# Mutating a minibinder against a PadR domain protein

The binder covers a surface of helices, strands and loops where a nonpolar patch is bordered by lysines and arginines. This surface belongs to a bacterial target, the transcription regulator PadR N-terminal domain-containing protein. All structures and binding effects described here come from computation, and none has been measured in an experiment.

Target sequence: MDLLTRMEELLLLSVWRLQEDAYGLEIRQHLSELLGKDFSVGSVYVPLKRLKKRGYLTTWDSDPTDERGGRSKRFFKLTSKGVNALQQVKTVQEQTWSDLPDLGLEWYPSKATLT

Starting minibinder, 77 residues: SLEELLGLSDEELAEFFKEHRDEVDEIFEQYVRELGGDEDAEDLDFFFLEFIDEFSKAPKPEEVREFIEEFLEELAQ

Co-folded model of the target and the binder:
């Protein structure tokens, strides 16, 4: 199985966390809060589209007669393949982060402790 | 056409998207329609709709050119 890029992993996790609210605006807002930066529509659209084509996500569209002026929203949902891919990334990360030697450097504590 | 719009400055593009919204909608709908209504065309249409909704709420002129270029790249794949 191919490993996910960091962005792909975060997008899949964002979709998982958002559940029924997982559409473009909410996904972008969640990532912005997580990473402390703004994301354009295109910077989220392209990888979401790729993840859907690879079978990690499916979509469904809201009812166009909702009070949002009749416009549909396209929502994303994880597939079993998507969940499995996330579990594989998590396992590799746990192994690579496990039992790291102490560097004895101030930069590590000042960089990591507040965020 | 979108290629002609790319010849404008960022401020002119933003002004065009704000003041000529019906023409913008028609231009993008035409590109999506020429793809033939498959799943890729639907994804691209939602890409435009999300951008224009965001732009209408908080216009950022520099983002219009970026969006047009991204849209054309996705159209060409």
């Amino acid at each position: 199985m191919d490993l996910l890029t960091r962005m792909e992993e975060l997008l899949l996790l964002s979709v998982w966390r958002l559940q029924e609210d997982a559409y473009g605006l909410e996904i972008r807002q969640h990532l912005s809060e997580l990473l402390g930066k703004d994301f354009s529509v295109g910077s989220v659209y392209v990888p979401l589209k790729r993840l859907k084509k690879r079978g990690y996500l499916t979509t469904w569209d809201s009812d166009p007669t909702d009070e949002r002026g009749g416009r549909s929203k396209r929502f994303f949902k994880l597939t079993s393949k998507g969940v499995n891919a996330l579990q594989q990334v998590k396992t590799v990360q746990e192994q690579t982060w496990s039992d790291l030697p102490d560097l004895g450097l101030e930069w590590y504590p000042s960089k990591a402790t507040l965020t | 056409s979108l290629e002609e719009l790319l010849g404008l400055s960022d401020e002119e593009l933003a002004e065009f998207f704000k003041e000529h919204r019906d023409e913008v909608d028609e231009i993008f709908e035409q590109y999506v329609r020429e793809l033939g209504g498959d799943e890729d065309a639907e994804d691209l249409d939602f890409f435009f709709l999300e951008f224009i909704d965001e732009f209408s709420k908080a216009p950022k002129p520099e983002e219009v050119r970026e969006f047009i270029e991204e849209f054309l790249e996705e159209l060409a794949q």

The binder meets the target mainly through helices 4 and 5. Binder F47 lies against target V41, G42 and Y45, while binder F46 rests on target D61, S72, K73 and R74. Acidic binder side chains pair with the surrounding basic residues. Each mutant is made from, and compared with, the current lead, which at first is the starting design. All mutations are in the binder.

## F to R at position 46 and F to V at position 47

Putting arginine at 46 and valine at 47 sharply decreases predicted affinity. The mutant cannot be placed reliably on the target, so its contacts are unknown. Arginine would bring positive charge close to target K73 and R74, and valine offers target V41 and Y45 less surface than a phenyl ring does. Either could explain the loss.

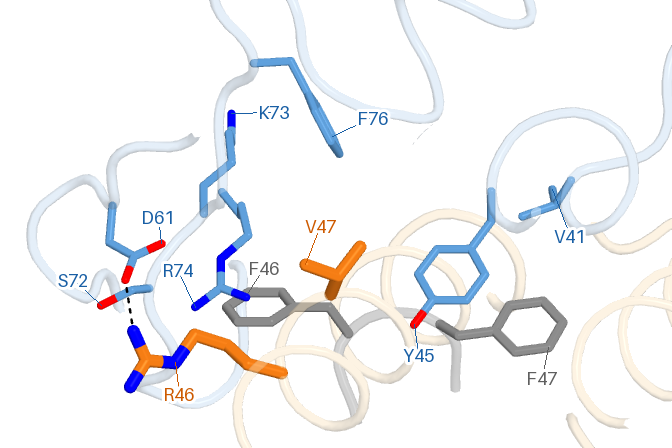
F to R at position 46 and F to V at position 47 near target V41, Y45 and R74, with old side chains in gray, new ones in orange and target residues in blue. In every panel, a dashed line is a polar contact in that particular model; some don't hold up in repeat predictions, and the text doesn't count them.

## E to D at position 39, D to S at position 53 and E to H at position 66

With D39, S53 and H66, the binder is predicted to bind much more weakly. In the lead, binder E39 forms a salt bridge with target K52, binder D53 forms one with target R71, and binder E66 only grazes target S40. Shortening one acid and removing another may weaken these pairings, but there is no dependable model of the mutant complex to show it.

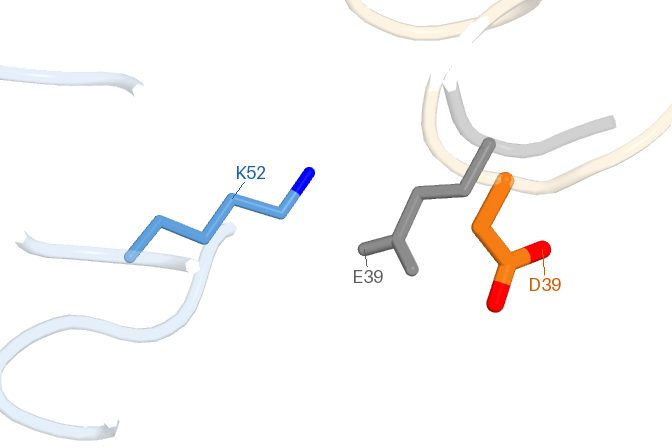
E to D at position 39 beside target K52, with the mutant overlaid on the earlier design's pose.

## F to E at position 46 and E to D at position 63

Computed binding drops steeply with glutamate at 46 and aspartate at 63, and the binder's placement becomes uncertain. Binder E63 has no lasting contact in the lead, so suspicion falls on position 46. Although target K73 and R74 are basic, the site seems to prefer a ring's flat face to an opposite charge.

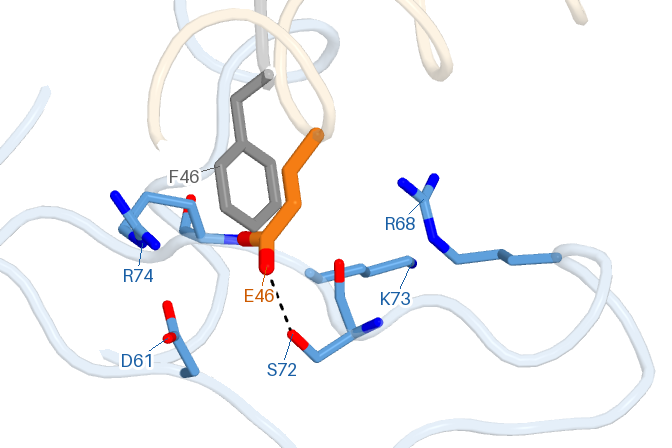
F to E at position 46 among target D61, R68, S72, K73 and R74.

## E to Q at position 42 and F to H at position 51

Glutamine at 42 and histidine at 51 together are predicted to improve binding. Binder Q42 holds target R74 by a hydrogen bond in place of a salt bridge. Where binder F51 merely brushes target V41, H51 sits against target L25, R28 and V41, a partly nonpolar, partly charged site that may suit a smaller, polar ring.

Elsewhere, binder E39 gains a salt bridge to target R74, binder L44 meets target Y45, and binder F47 trades target G42 for G24. Neither mutation can be credited separately, and both pass into the current lead.

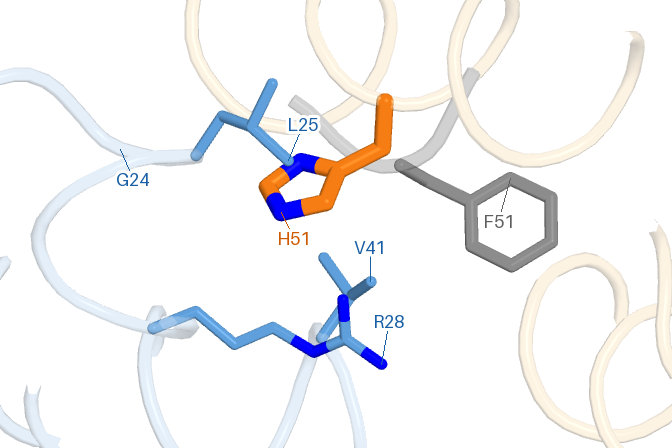
F to H at position 51 near target G24, L25, R28 and V41, with the old binder overlaid on the new pose.

## E to M at position 39, E to F at position 50 and E to I at position 63

The mutant carrying M39, F50 and I63 is far inferior by the score, and no trustworthy bound arrangement emerges. In the lead, binder E39 pairs with target K52 and R74, while binder E50 touches target Y23 and hydrogen bonds to the backbone of target G24 and L25. Nonpolar replacements cannot reproduce those polar bonds. That cost probably outweighs any relief from removing the charge of binder E63 near target D38.

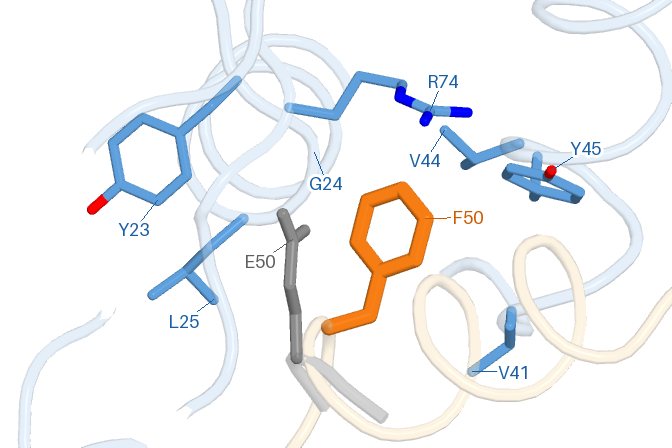
E to F at position 50, with target residues including Y23, G24 and L25.

## R to L at position 21 and F to M at position 47

Leucine at 21 with methionine at 47 is predicted to impair binding severely. Binder R21 makes no consistent contact in the current lead, but F47 nestles among target G24, V41, V44, Y45, L48 and F76. A flexible methionine may fill this pocket less well than a rigid ring, although the mutant's position is too uncertain to confirm that.

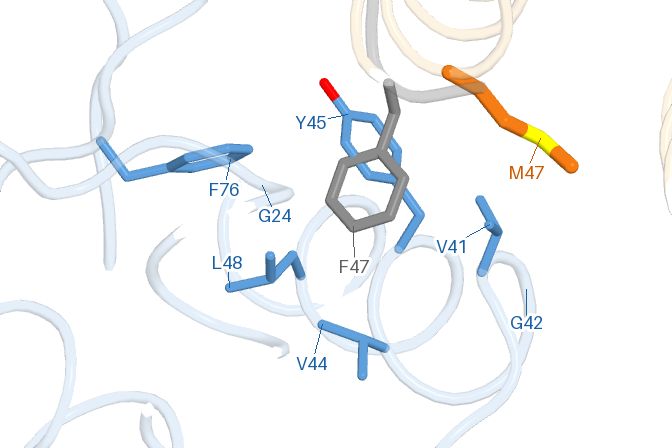
F to M at position 47 amid target V41, V44, Y45, L48 and F76.

## F to W at positions 46 and 48

When tryptophan occupies both 46 and 48, computed binding goes down a long way. Binder W46 keeps target S72 and R74 but loses D61 and K73, while binder W48 adds target G42 to the existing contacts with V41 and Y45. Binder E39 also loses its salt bridge to target R74, and binder E50 its hydrogen bond to target L25. The larger rings may be nudging helix 4 out of its seat.

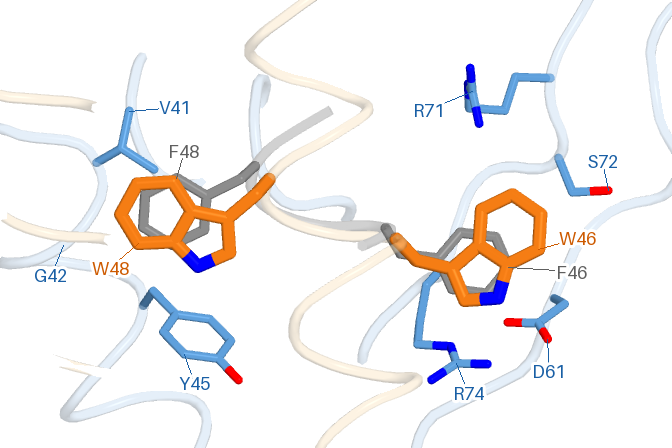
F to W at positions 46 and 48, with target V41, G42, Y45, D61, S72 and R74.

## L to Q at position 44, F to Y at position 47 and F to A at position 55

Predicted affinity decreases greatly for the combination of Q44, Y47 and A55, which yields no convincing complex. In the lead, binder L44 covers target Y45 and binder F55 covers target V41. The mutations make the first polar, truncate the second and add a hydroxyl to the pocket-filling ring at 47. Each could disturb the nonpolar center of the interface.

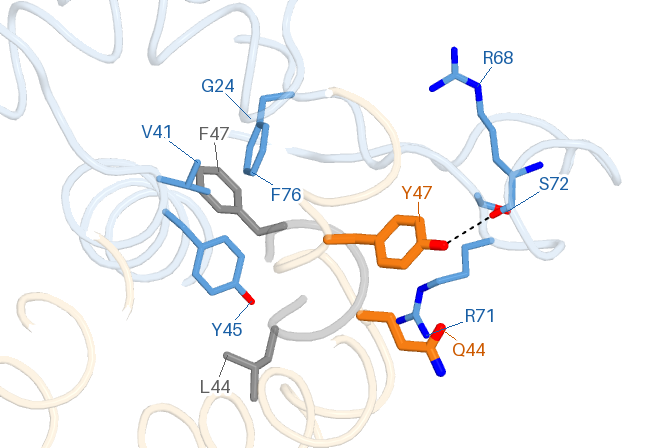
F to Y at position 47 and L to Q at position 44, with target residues including G24, V41, Y45 and F76.

## D to I at position 25

Replacing aspartate 25 with isoleucine increases predicted affinity. Binder D25, on helix 3, forms a salt bridge with target R71, whereas I25 has no persistent target contact. Binder Q42 now also lies against target R74. These contacts do not readily explain the gain, but they suggest that this salt bridge is dispensable. I25 joins the current lead.

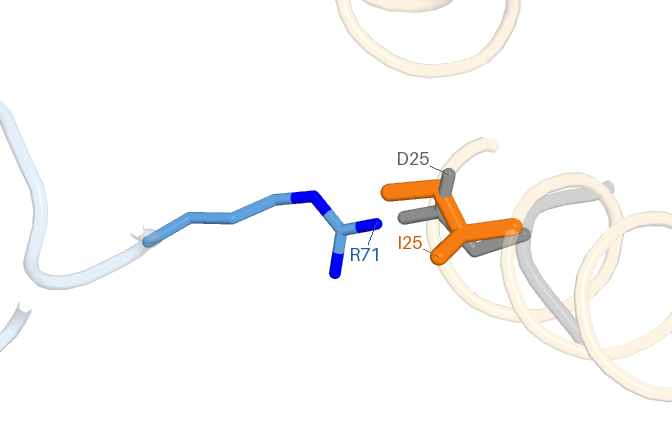
D to I at position 25, shown with target R71.

## D to E at position 43 and E to Q at position 74

The mutant with E43 and Q74 is predicted to bind more weakly. Binder E43 keeps the aspartate's salt bridges to target K52 and R74. Binder Q74 still touches target Y45 but, being neutral, loses the salt bridge to target K49. Binder Q42 and E50 also cease to pack against target R74 and Y23, respectively. Either the lost charge or the extra length at 43 may be responsible.

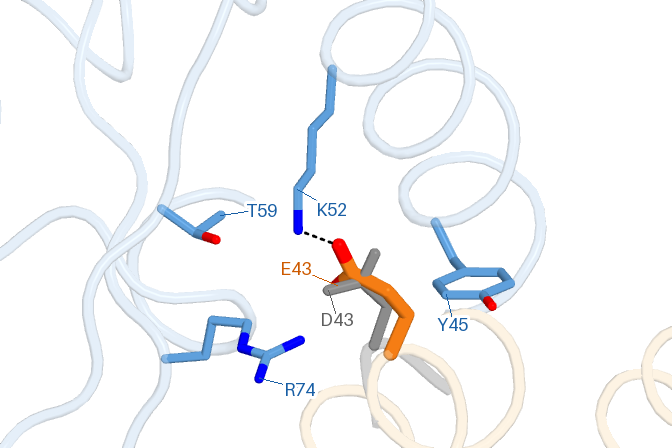
D to E at position 43 near target Y45, K52, T59 and R74.

## F to Q at position 46 and E to N at position 63

Glutamine at 46 and asparagine at 63 leave the design markedly inferior by the score. Binder Q46 retains target R74 but gives up D61, S72 and K73. Binder N63 removes a like charge near target D38 and forms no stable contact. Since glutamine is neutral, the result suggests that position 46 depends on the ring's packing, beyond any question of charge.

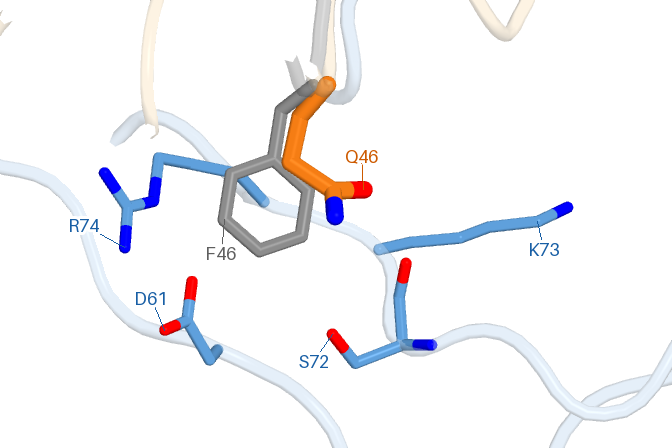
F to Q at position 46 with target D61, S72, K73 and R74.

## L to F at position 49 and E to R at position 74

Introducing F49 and R74 into the binder sends computed binding far down, leaving the bound geometry unresolved. In the lead, binder L49 scarcely reaches target R71, while binder E74 lies on target Y45 and pairs with target K49. Reversing that charge would plausibly turn attraction into repulsion, though added bulk at 49 may contribute.

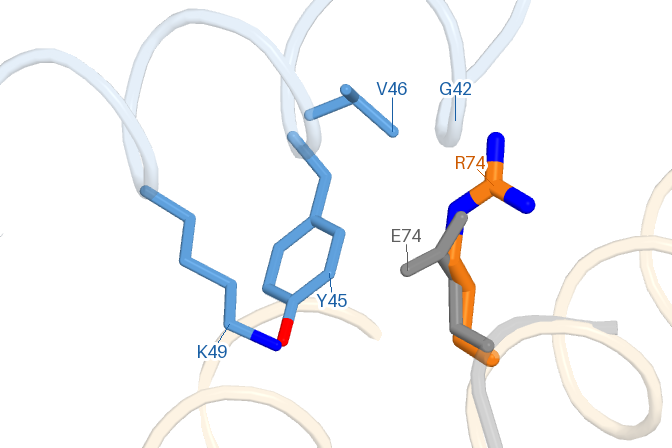
E to R at position 74 near target G42, Y45, V46 and K49.

## L to A at position 44

Trimming leucine 44 to alanine causes a large decrease in predicted affinity. Binder L44 presses against target Y45, a contact that alanine does not sustain. Binder D43 picks up that tyrosine, but binder E39 and Q42 both lose their hold on target R74. This lone mutation isolates the leucine's importance, and the wider changes suggest that it helps position helix 4.

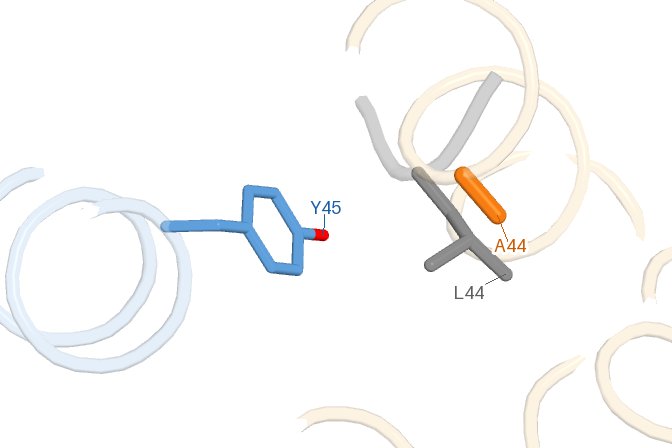
L to A at position 44 beside target Y45.

## D to A at position 43, F to E at position 46 and F to A at position 47

A binder bearing A43, E46 and A47 is predicted to bind far more weakly. Its contacts cannot be assigned with confidence. It lacks the acid that pairs with target K52 and R74, the ring beside target S72 and K73, and the ring in the nonpolar pocket, so several losses probably add together.

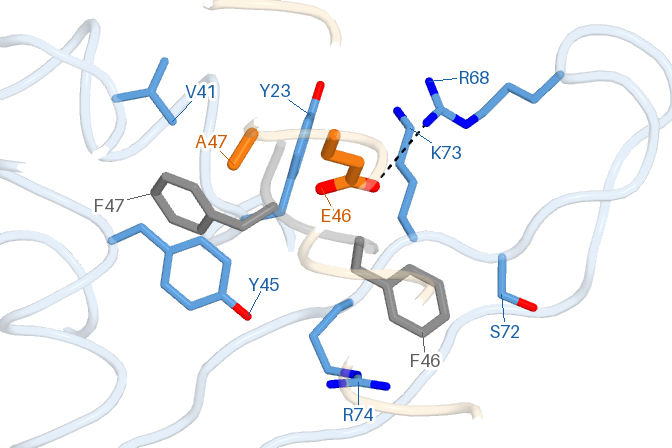
F to A at position 47 and F to E at position 46, with target V41, Y45, S72, K73 and R74.

## F to W at position 55 and E to L at position 70

Tryptophan at 55 and leucine at 70 are predicted to impair binding. Binder W55 loses the phenylalanine's contact with target V41. Binder L70 touches target G42 and Y45 but cannot make the glutamate's hydrogen bonds to target S40 and the backbone of V41 and G42. Those residues lie at the start of a helix, where exposed amides generally favor an acid.

New contacts appear, including hydrogen bonds from binder D40 to target Y45 and from binder H51 to target R28. They apparently fail to compensate, and binder Q42, F47 and F48 each lose some packing.

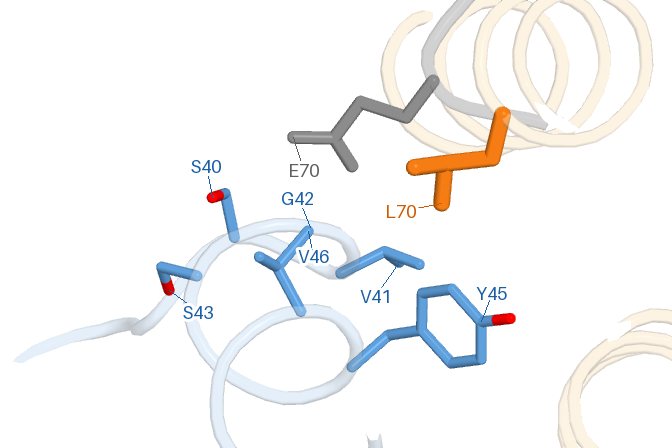
E to L at position 70 near target S40, V41, G42 and Y45.

## D to E at position 40, D to L at position 53 and F to L at position 67

With E40, L53 and L67, the binder is predicted to bind more tightly. Binder E40 preserves the salt bridge to target K53, and binder L67 preserves the contact with target V41. Binder D53 has no regular partner in the current lead, and L53 only skims target R68.

Larger changes occur elsewhere. Binder I25 meets target R71, and binder L44 gains a backbone hydrogen bond to target Y45. Binder E50 exchanges its hydrogen bonds to target G24 and L25 for a salt bridge with target R68, while binder E54 loses its bridge to target R28. The gain may come from this rearrangement and cannot be assigned to one mutation. All three are carried forward.

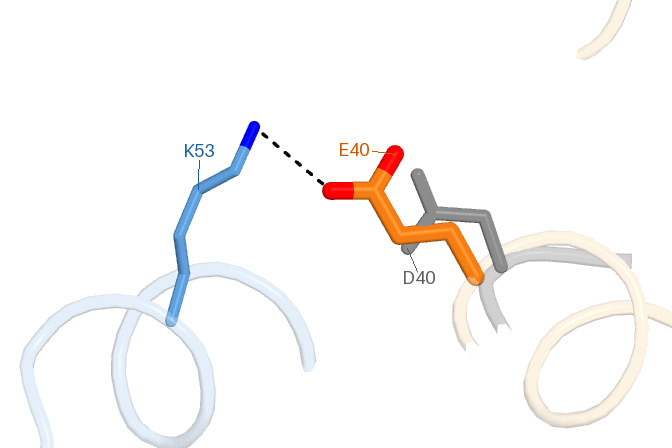
D to E at position 40 beside target K53.

## What the target wants from a binder

The best design overall combines I25, E40, Q42, H51, L53 and L67. It is far superior to the starting design by the score, and its interface is predicted with confidence.

Final sequence: SLEELLGLSDEELAEFFKEHRDEVIEIFEQYVRELGGDEEAQDLDFFFLEHILEFSKAPKPEEVRELIEEFLEELAQ

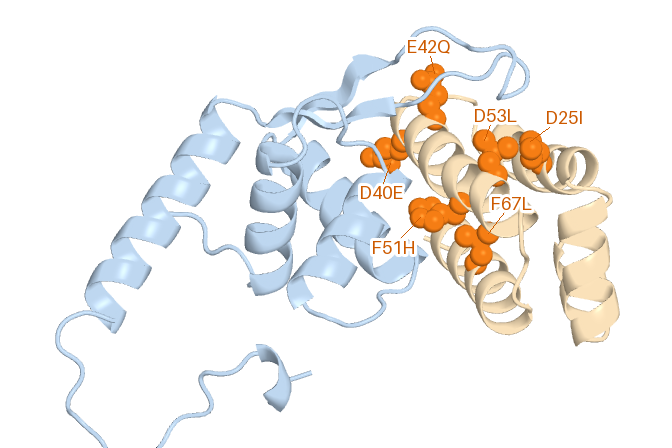
The final complex, with the target in pale blue, the binder in pale orange and side chains that differ from the start as orange spheres.

The predictions favor a nonpolar core on binder helix 4: leucine at 44 against target Y45, phenylalanine at 46 against target D61 and S72 to R74, and phenylalanine at 47 among target V41, V44, Y45 and L48. The evidence is most direct for L44. Every mutant that replaces F46 or F47 fares much worse, though each also carries other mutations.

Around this core, the predictions favor acids at binder positions 39, 40, 43 and 74, facing target K49, K52, K53 and R74. They also support keeping binder E50 near target Y23 and R68, and binder E70 at target S40 to G42. Glutamine at 42 and histidine at 51 are favored as a pair, while the peripheral positions 25 and 53 accept aliphatic side chains in place of aspartate.

On the same computed evidence, the changes to avoid are shrinking the core side chains or making them polar, enlarging interface phenylalanines to tryptophan, and removing or reversing the binder's negative charge at positions 39, 43, 50, 70 and 74.